# Fitting a nanobody to a YCII-related protein

How does a binder grip a surface where greasy side chains lie among charged and polar ones? Covering leucine or methionine can pay, but burying a charge without a partner costs energy. This largely helical site on a bacterial YCII-related domain-containing protein poses both problems.

Target: MKTYVMAFLKRGPNRSQDSITAANLQRSHLDNITKLAQMGKLVVAGPFLDTGDLRGIYIFDVATIEQAKKLTETDLAIQQGTLVMELKLWYGSAALLKTNEIHKKIAKVEI

Starting nanobody: QVQLVESGGGLVRTGGSLRLSCAASGSTSGFFNMKWYRQAPGLQREWIATIYLGGVTKYASSVEGRFTGSRENEETVYLYLNNLEPEDTAVYYCEVLDSDSLEYYWGQGTQVTVSS

A model of the two together, with the target as the first chain:
Amino acid sequence: MKTYVMAFLKRGPNRSQDSITAANLQRSHLDNITKLAQMGKLVVAGPFLDTGDLRGIYIFDVATIEQAKKLTETDLAIQQGTLVMELKLWYGSAALLKTNEIHKKIAKVEI
Amino acid sequence: QVQLVESGGGLVRTGGSLRLSCAASGSTSGFFNMKWYRQAPGLQREWIATIYLGGVTKYASSVEGRFTGSRENEETVYLYLNNLEPEDTAVYYCEVLDSDSLEYYWGQGTQVTVSS
């Protein structure tokens, strides 16, 4: 068991897409997720499949909310305000530290 | 020990163009967003652009349409300055978030001087 930070990804208020296309925003968002996972900072990421305002969760391997905030600010979707994150300290299995390693071994499609 | 080196500044006439470069080094896991700021004499430092992973760039309204950012890789970005005016005279800095330390680092800056 260890401390993580869970992020609840929610639909944000900003719908300004005139300067950055939705496709470019999505590409930037996915590239950011990939980098965070490669660094070992993002151990779980997954979208919810419904159409509600809660879009997904992350679990960060960081010690504090402040560290998690720095990581969220690297995401263009957060900076644009099209997504917002609610961050909570979360106590969970230390086995999550191995998730990215195991995923590479069993995944059929590389993202 | 993360280091940033800005380059490409110089003296140019009104209407001219320059290309600035920022090269970051000293990270094991690499860098996130690279940002451009400028500071004119007697003024506060002004954000002008953020270059995200993959090269998507967000601009301050003061420079949008005239300045273009691009990203060669995680460690190197460029800022193309077009249609320069005397009010663009400033020291231009880049800033990066290091993924290992989760700390921001700044370079020493590169001087851009636009003469009439």

Every structure and binding effect here is inferred by computation, and none is observed experimentally. Numbering runs sequentially along each chain, without an antibody scheme. Residues belong to the nanobody unless marked as the target's. Each candidate is compared with the template, the best design so far.

## N33→E

In CDR1, N33 rests against target T74 and hydrogen-bonds to its backbone. What happens with glutamate there?

Prediction: The effect is negative, and the candidate cannot be placed reliably. Glutamate probably forfeits the backbone bond while bringing negative charge near target E73.

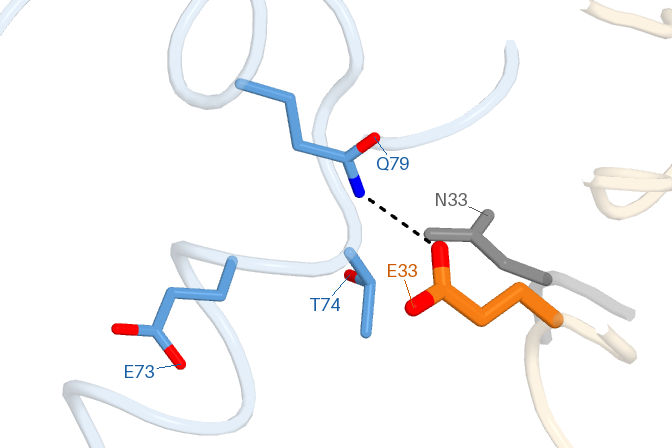
N33→E near target E73, T74 and Q79, with the old side chain gray, the new one orange and target residues blue. Each close-up shows one of several predicted models, with close polar atoms joined by dashes; the text counts only contacts that most of the models share.

## K58→Q

K58, in CDR2, only grazes target Q79 and Q80. Does its charge matter?

Prediction: The effect is neutral, so the template stays. Glutamine brushes the same residues and target L76, while V56 loses target I20. The lysine apparently contributes little here.

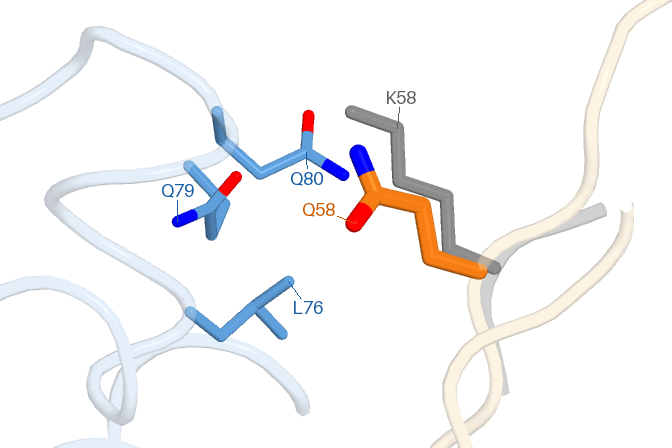
K58→Q beside target L76, Q79 and Q80.

## N33→L, V56→S, S99→Y

N33 bonds to target T74, V56 meets target I20 and L76, and S99 in CDR3 lies against target M39. How does replacing all three fare?

Prediction: The mutations destabilize the complex and leave its geometry uncertain. Leucine cannot make asparagine's hydrogen bond and serine offers less nonpolar surface, but no single cause is isolated.

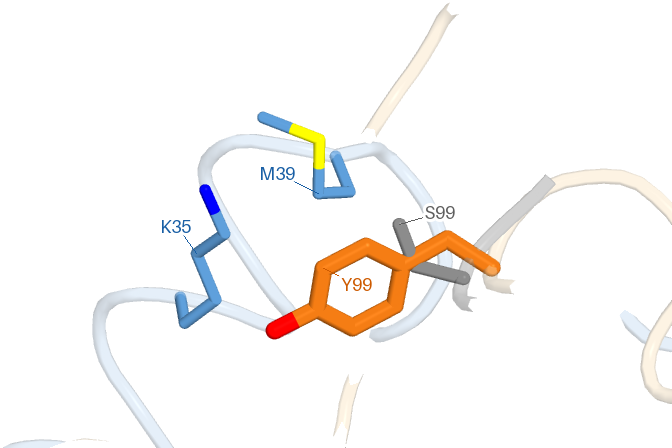
S99→Y beside target K35 and M39.

## Y52→T, L102→A, Y104→S

Y52 covers target L76 and Q79. L102 touches target Q67 and L71 and makes a backbone hydrogen bond with target K70, while Y104 skims target E73. What if all three shrink?

Prediction: Stability is essentially unchanged. T52 meets target S28 and L76, A102 touches target K70, and S104 has no lasting partner. V56 loses target L76, but K58 bonds to target Q80 and L97 reaches target T74, perhaps compensating.

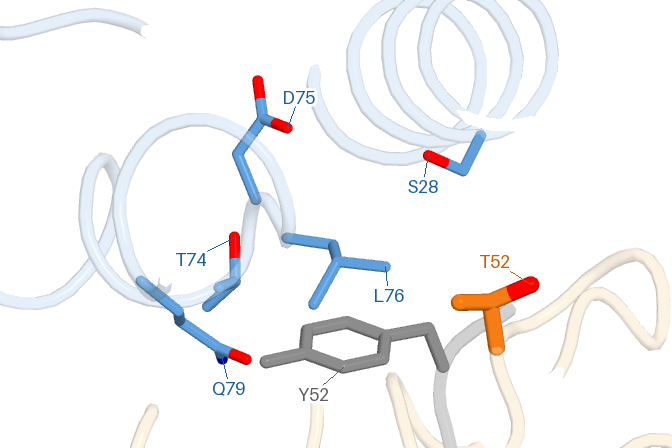
Y52→T among target S28, T74, L76 and Q79.

## S99→D, L102→K, Y104→K

These CDR3 residues face target M39, the Q67/K70/L71 patch and, loosely, E73, respectively. What do three charges do?

Prediction: The effect is strongly negative, with no dependable binding geometry. Charges beside target M39 and L71 may be costly to bury, though their separate effects are unknown.

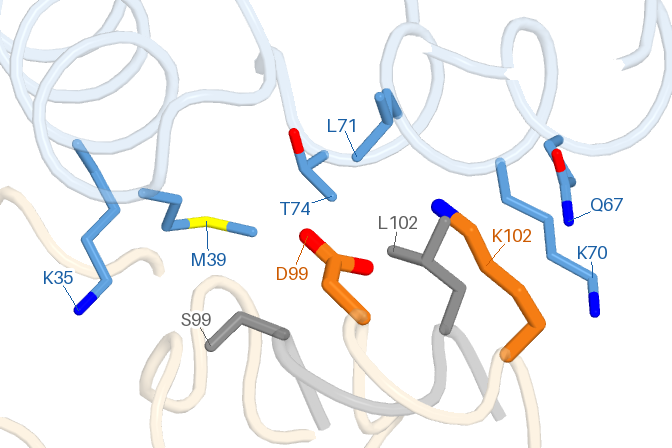
L102→K and S99→D, overlaid on the template's pose, near target M39, Q67, K70 and L71.

## G54→S, K58→D, L102→M

G54 lightly touches target D31, K58 grazes target Q79 and Q80, and L102 sits against target Q67 and L71. What follows from a hydroxyl, a charge reversal and a more flexible chain?

Prediction: Together they destabilize the complex. The placement is too uncertain for contacts to explain why.

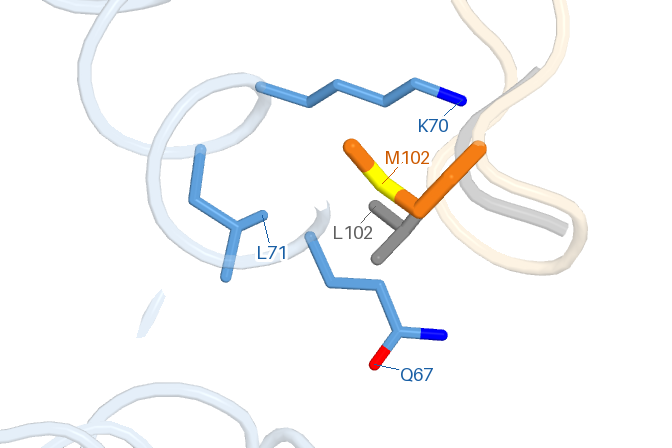
L102→M, overlaid on the template's pose, beside target Q67, K70 and L71.

## Y52→S, L97→F, S99→T

Y52 covers target L76 and Q79, L97 skirts target K70 and T74, and S99 meets target M39. What comes of shifting bulk from CDR2 to CDR3?

Prediction: The effect is negative, and no trustworthy arrangement emerges. Losing the ring need not be the cause, since an earlier candidate tolerated threonine at 52.

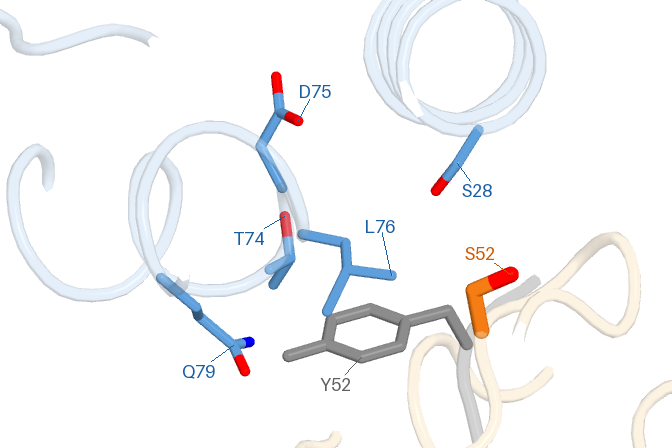
Y52→S among target T74, D75, L76 and Q79.

## L102→E

L102 lies against target Q67 and L71, with a backbone bond to target K70. How does an acid fare near that lysine?

Prediction: Glutamate destabilizes the complex, whose structure becomes doubtful. Any attraction to the lysine probably fails to repay placing a carboxylate against target L71.

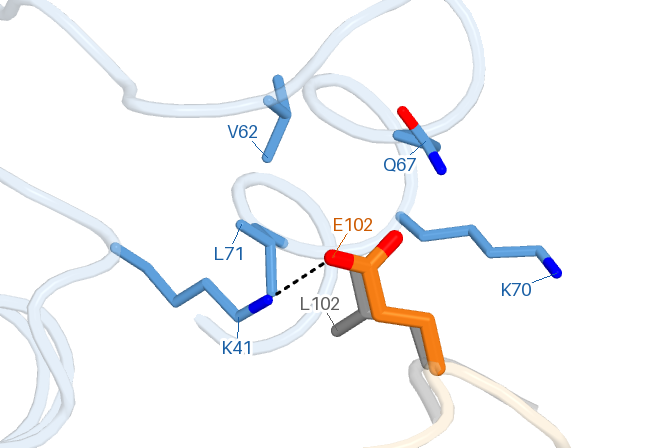
L102→E near target V62, Q67, K70 and L71.

## G30→Q, N33→T, Y52→W

G30 brushes target K35, N33 bonds to target T74, and Y52 covers target L76 and Q79. How does this reshaping of two loops turn out?

Prediction: The combined effect is negative, without a reliable placement. Crowding or a lost hydrogen bond is plausible, but neither is established.

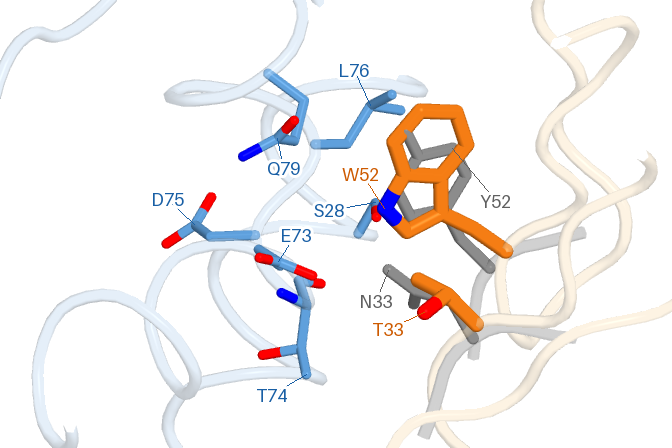
Y52→W and N33→T near target E73, T74, L76 and Q79.

## S29→D

S29 makes a backbone hydrogen bond with target K35. Does a negative charge change anything?

Prediction: The effect is neutral. Aspartate keeps the bond and adds no salt bridge, as might be expected of a main-chain contact.

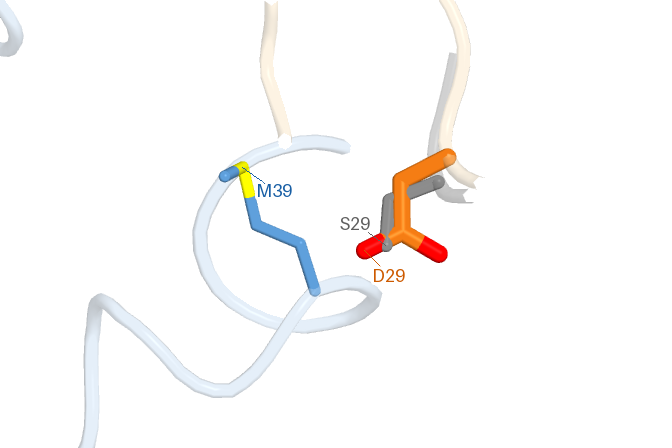
S29→D near target M39.

## L53→H

L53, in CDR2, leans on target K35. What does a polar ring do in its place?

Prediction: Histidine strongly stabilizes the complex, and this candidate becomes the template. H53 still touches target K35. K58 gains target L76 and a hydrogen bond to target Q80, while V56 loses target L76. Histidine may suit the polar surroundings of target D31 and N32, but the contacts do not fully explain so large a gain.

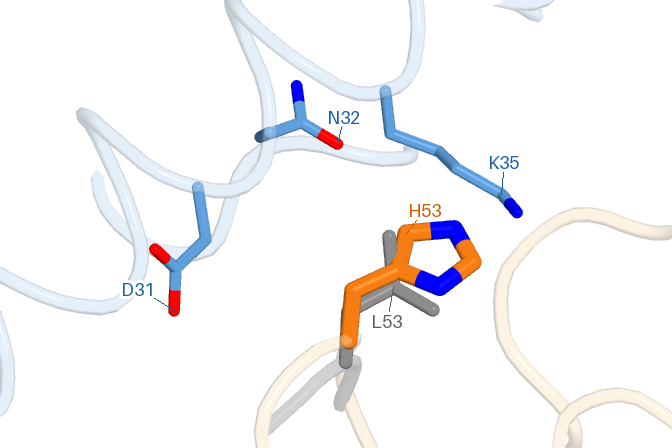
L53→H beside target D31, N32 and K35.

## F32→M

F32 nestles among target K35, L36, M39, L71 and T74. How does a flexible chain compare with the ring?

Prediction: The effect is negative. Methionine keeps every partner except target L71, which L102 picks up, and S99 loses a backbone bond to target K41. In this template, methionine may fill the hollow less completely.

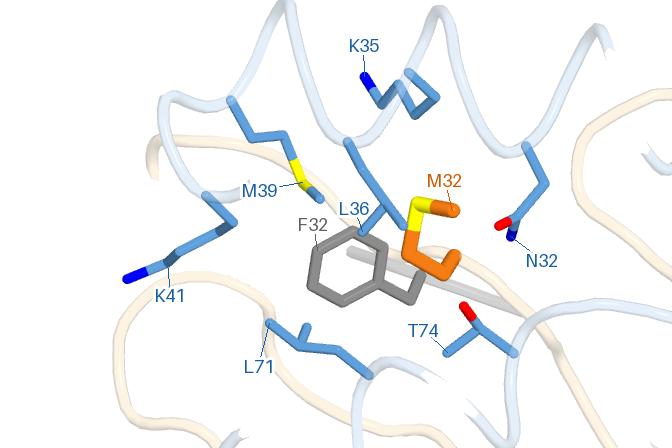
F32→M among target K35, L36, M39, L71 and T74.

## G54→S

G54 has only a glancing contact with target D31. What does serine alone do?

Prediction: Stability hardly changes, and the template stays. Yet S54 makes a backbone bond with target R27, hydrogen-bonds to target S28 and touches target D31, while V56 regains target L76. The new bonds may merely replace bonds to water.

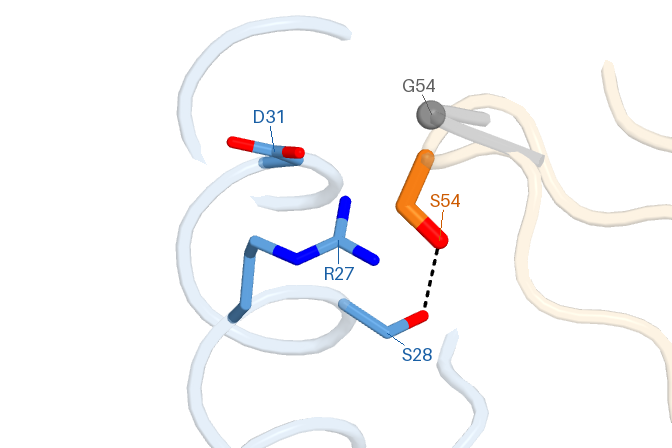
G54→S beside target R27, S28 and D31.

## V56→Y

V56 now rests against target S28. Does a larger side chain make a difference?

Prediction: The effect is neutral. Tyrosine reaches target I20 and L76, and L102 gains target L71, but framework E64 loses a hydrogen bond to target S19. These changes may cancel.

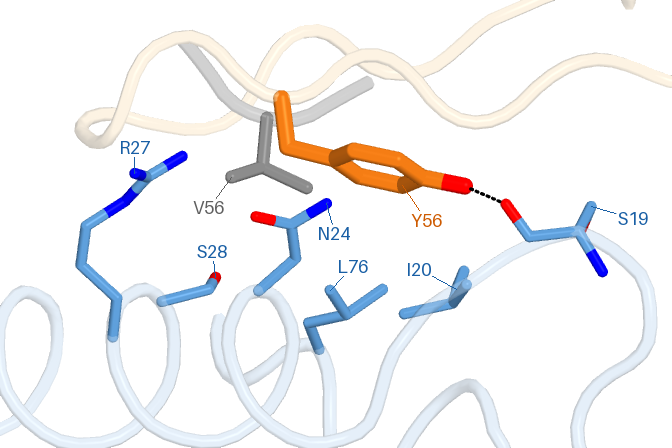
V56→Y near target S19, I20, S28 and L76.

## F31→L, Y52→I, L102→S

F31 skims target K35 and M39, Y52 covers target T74, L76 and Q79, and L102 meets target Q67 and K70. What if each becomes smaller?

Prediction: The mutations greatly destabilize the complex, leaving its geometry unresolved. Lost nonpolar surface may contribute, although an earlier candidate tolerated shrinking both 52 and 102.

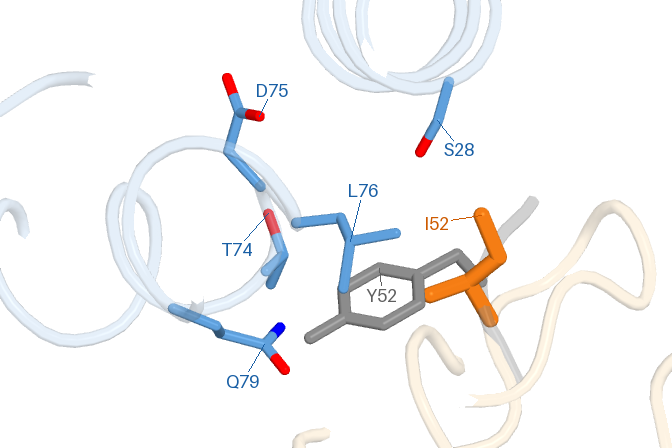
Y52→I among target T74, D75, L76 and Q79.

## F32→M, Y52→F, G54→S

F32 occupies the hollow by target L36 and M39, Y52 covers target T74, L76 and Q79, and G54 grazes target D31. How do two familiar mutations behave alongside removal of tyrosine's hydroxyl?

Prediction: The effect is positive, and all three enter the template. M32 lacks the target L71 contact, F52 adds target D75, and S54 bonds to target R27, S28 and D31. H53 also bonds to target D31, and S29 to target K35, though S99 loses its bond to target K41.

Alone, F32→M is unfavorable and G54→S neutral. The gain could therefore come from Y52→F or from cooperation, which this candidate cannot distinguish.

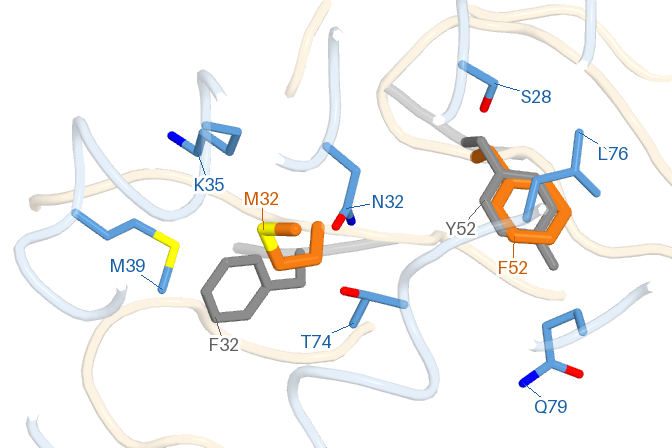
F32→M and Y52→F near target K35, M39, T74, L76 and Q79.

## N33→R

N33 still touches target T74 and bonds to its backbone. What about a positive charge here?

Prediction: The net effect is neutral, so asparagine stays. Arginine trades the backbone bond for a salt bridge with target E73, to which Y104 also bonds. However, K58 loses its bonds to target Q79 and Q80, and E103 its salt bridge with target K70, probably offsetting the gains.

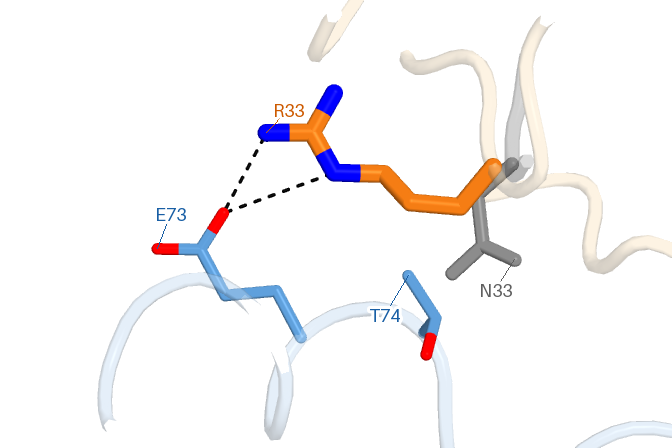
N33→R beside target E73 and T74.

## K58→Q

In this template, K58 hydrogen-bonds to target Q80 and the backbone of target Q79. What does glutamine do now?

Prediction: It destabilizes the complex. Q58 touches target L76 but makes neither bond. The same mutation was neutral earlier, presumably because lysine then had little to lose.

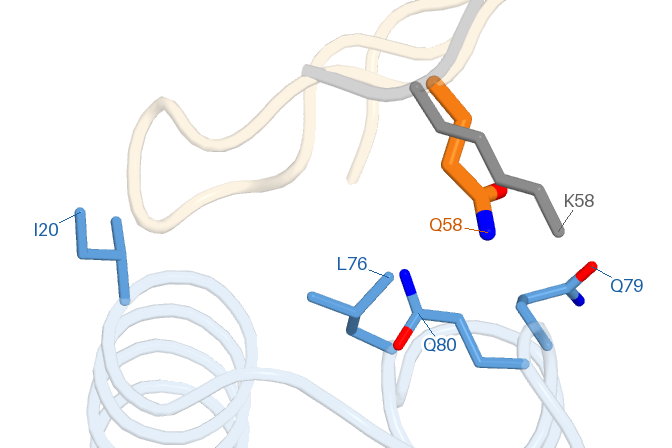
K58→Q near target L76, Q79 and Q80.

## L102→F

L102 touches target Q67 and L71, with its backbone bond to target K70. How does an aromatic ring fare?

Prediction: Phenylalanine stabilizes the complex and is carried forward. It keeps those contacts and reaches target V62, probably covering more nonpolar surface. S99 exchanges its target M39 contact for a backbone bond to target K41, and E103 loses its salt bridge with target K70.

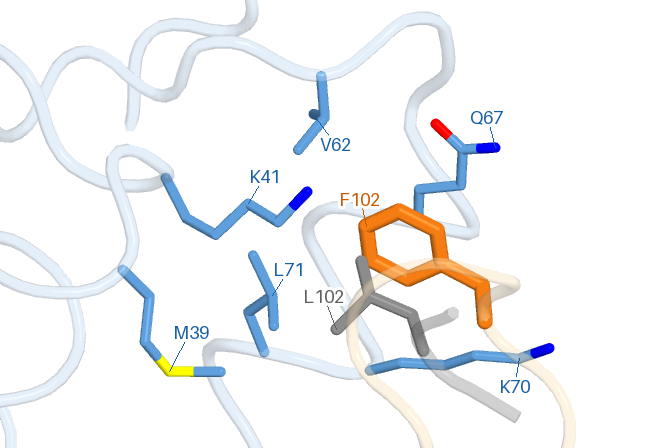
L102→F among target V62, Q67, K70 and L71.

## What this target wants

The best design carries F32→M, Y52→F, L53→H, G54→S and L102→F. Its interface is modelled with confidence, and it is predicted to be much more stable in complex than the starting nanobody.

Final nanobody: QVQLVESGGGLVRTGGSLRLSCAASGSTSGFMNMKWYRQAPGLQREWIATIFHSGVTKYASSVEGRFTGSRENEETVYLYLNNLEPEDTAVYYCEVLDSDSFEYYWGQGTQVTVSS

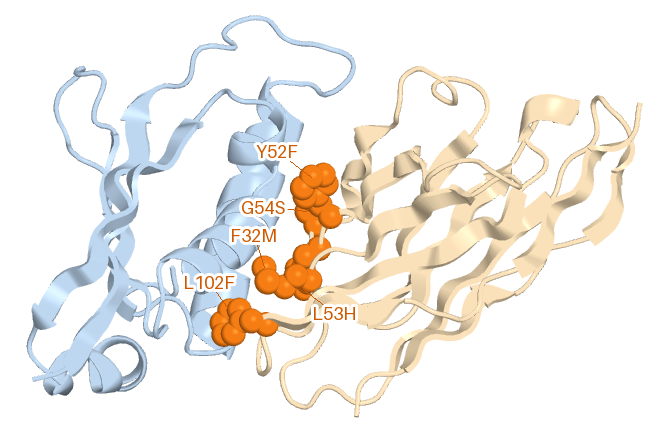
The final complex, with the target pale blue, the nanobody pale orange and mutated side chains as orange spheres.

The predictions favor nonpolar side chains at three places: 32 against target L36 and M39, 52 over target L76, and 102 against target V62 and L71. Phenylalanine does best at 102. Methionine at 32 and phenylalanine at 52 are supported only together with S54.

Around these, the predictions favor matched polar groups. Histidine at 53, facing target D31 and K35, gives the largest predicted gain, and S54 bonds to the same helix. N33 holds the backbone of target T74, and K58 reaches target Q79 and Q80. Framework E74 and CDR3 D100 pair with target K35 and K41, respectively, though neither is tested by mutation.

The predictions argue against glutamate at 33 or 102, loading CDR3 with several new charges, and replacing K58 once it is hydrogen-bonded. Extra contacts alone are no assurance of stronger predicted binding, because a gain at one position often comes with a loss at another.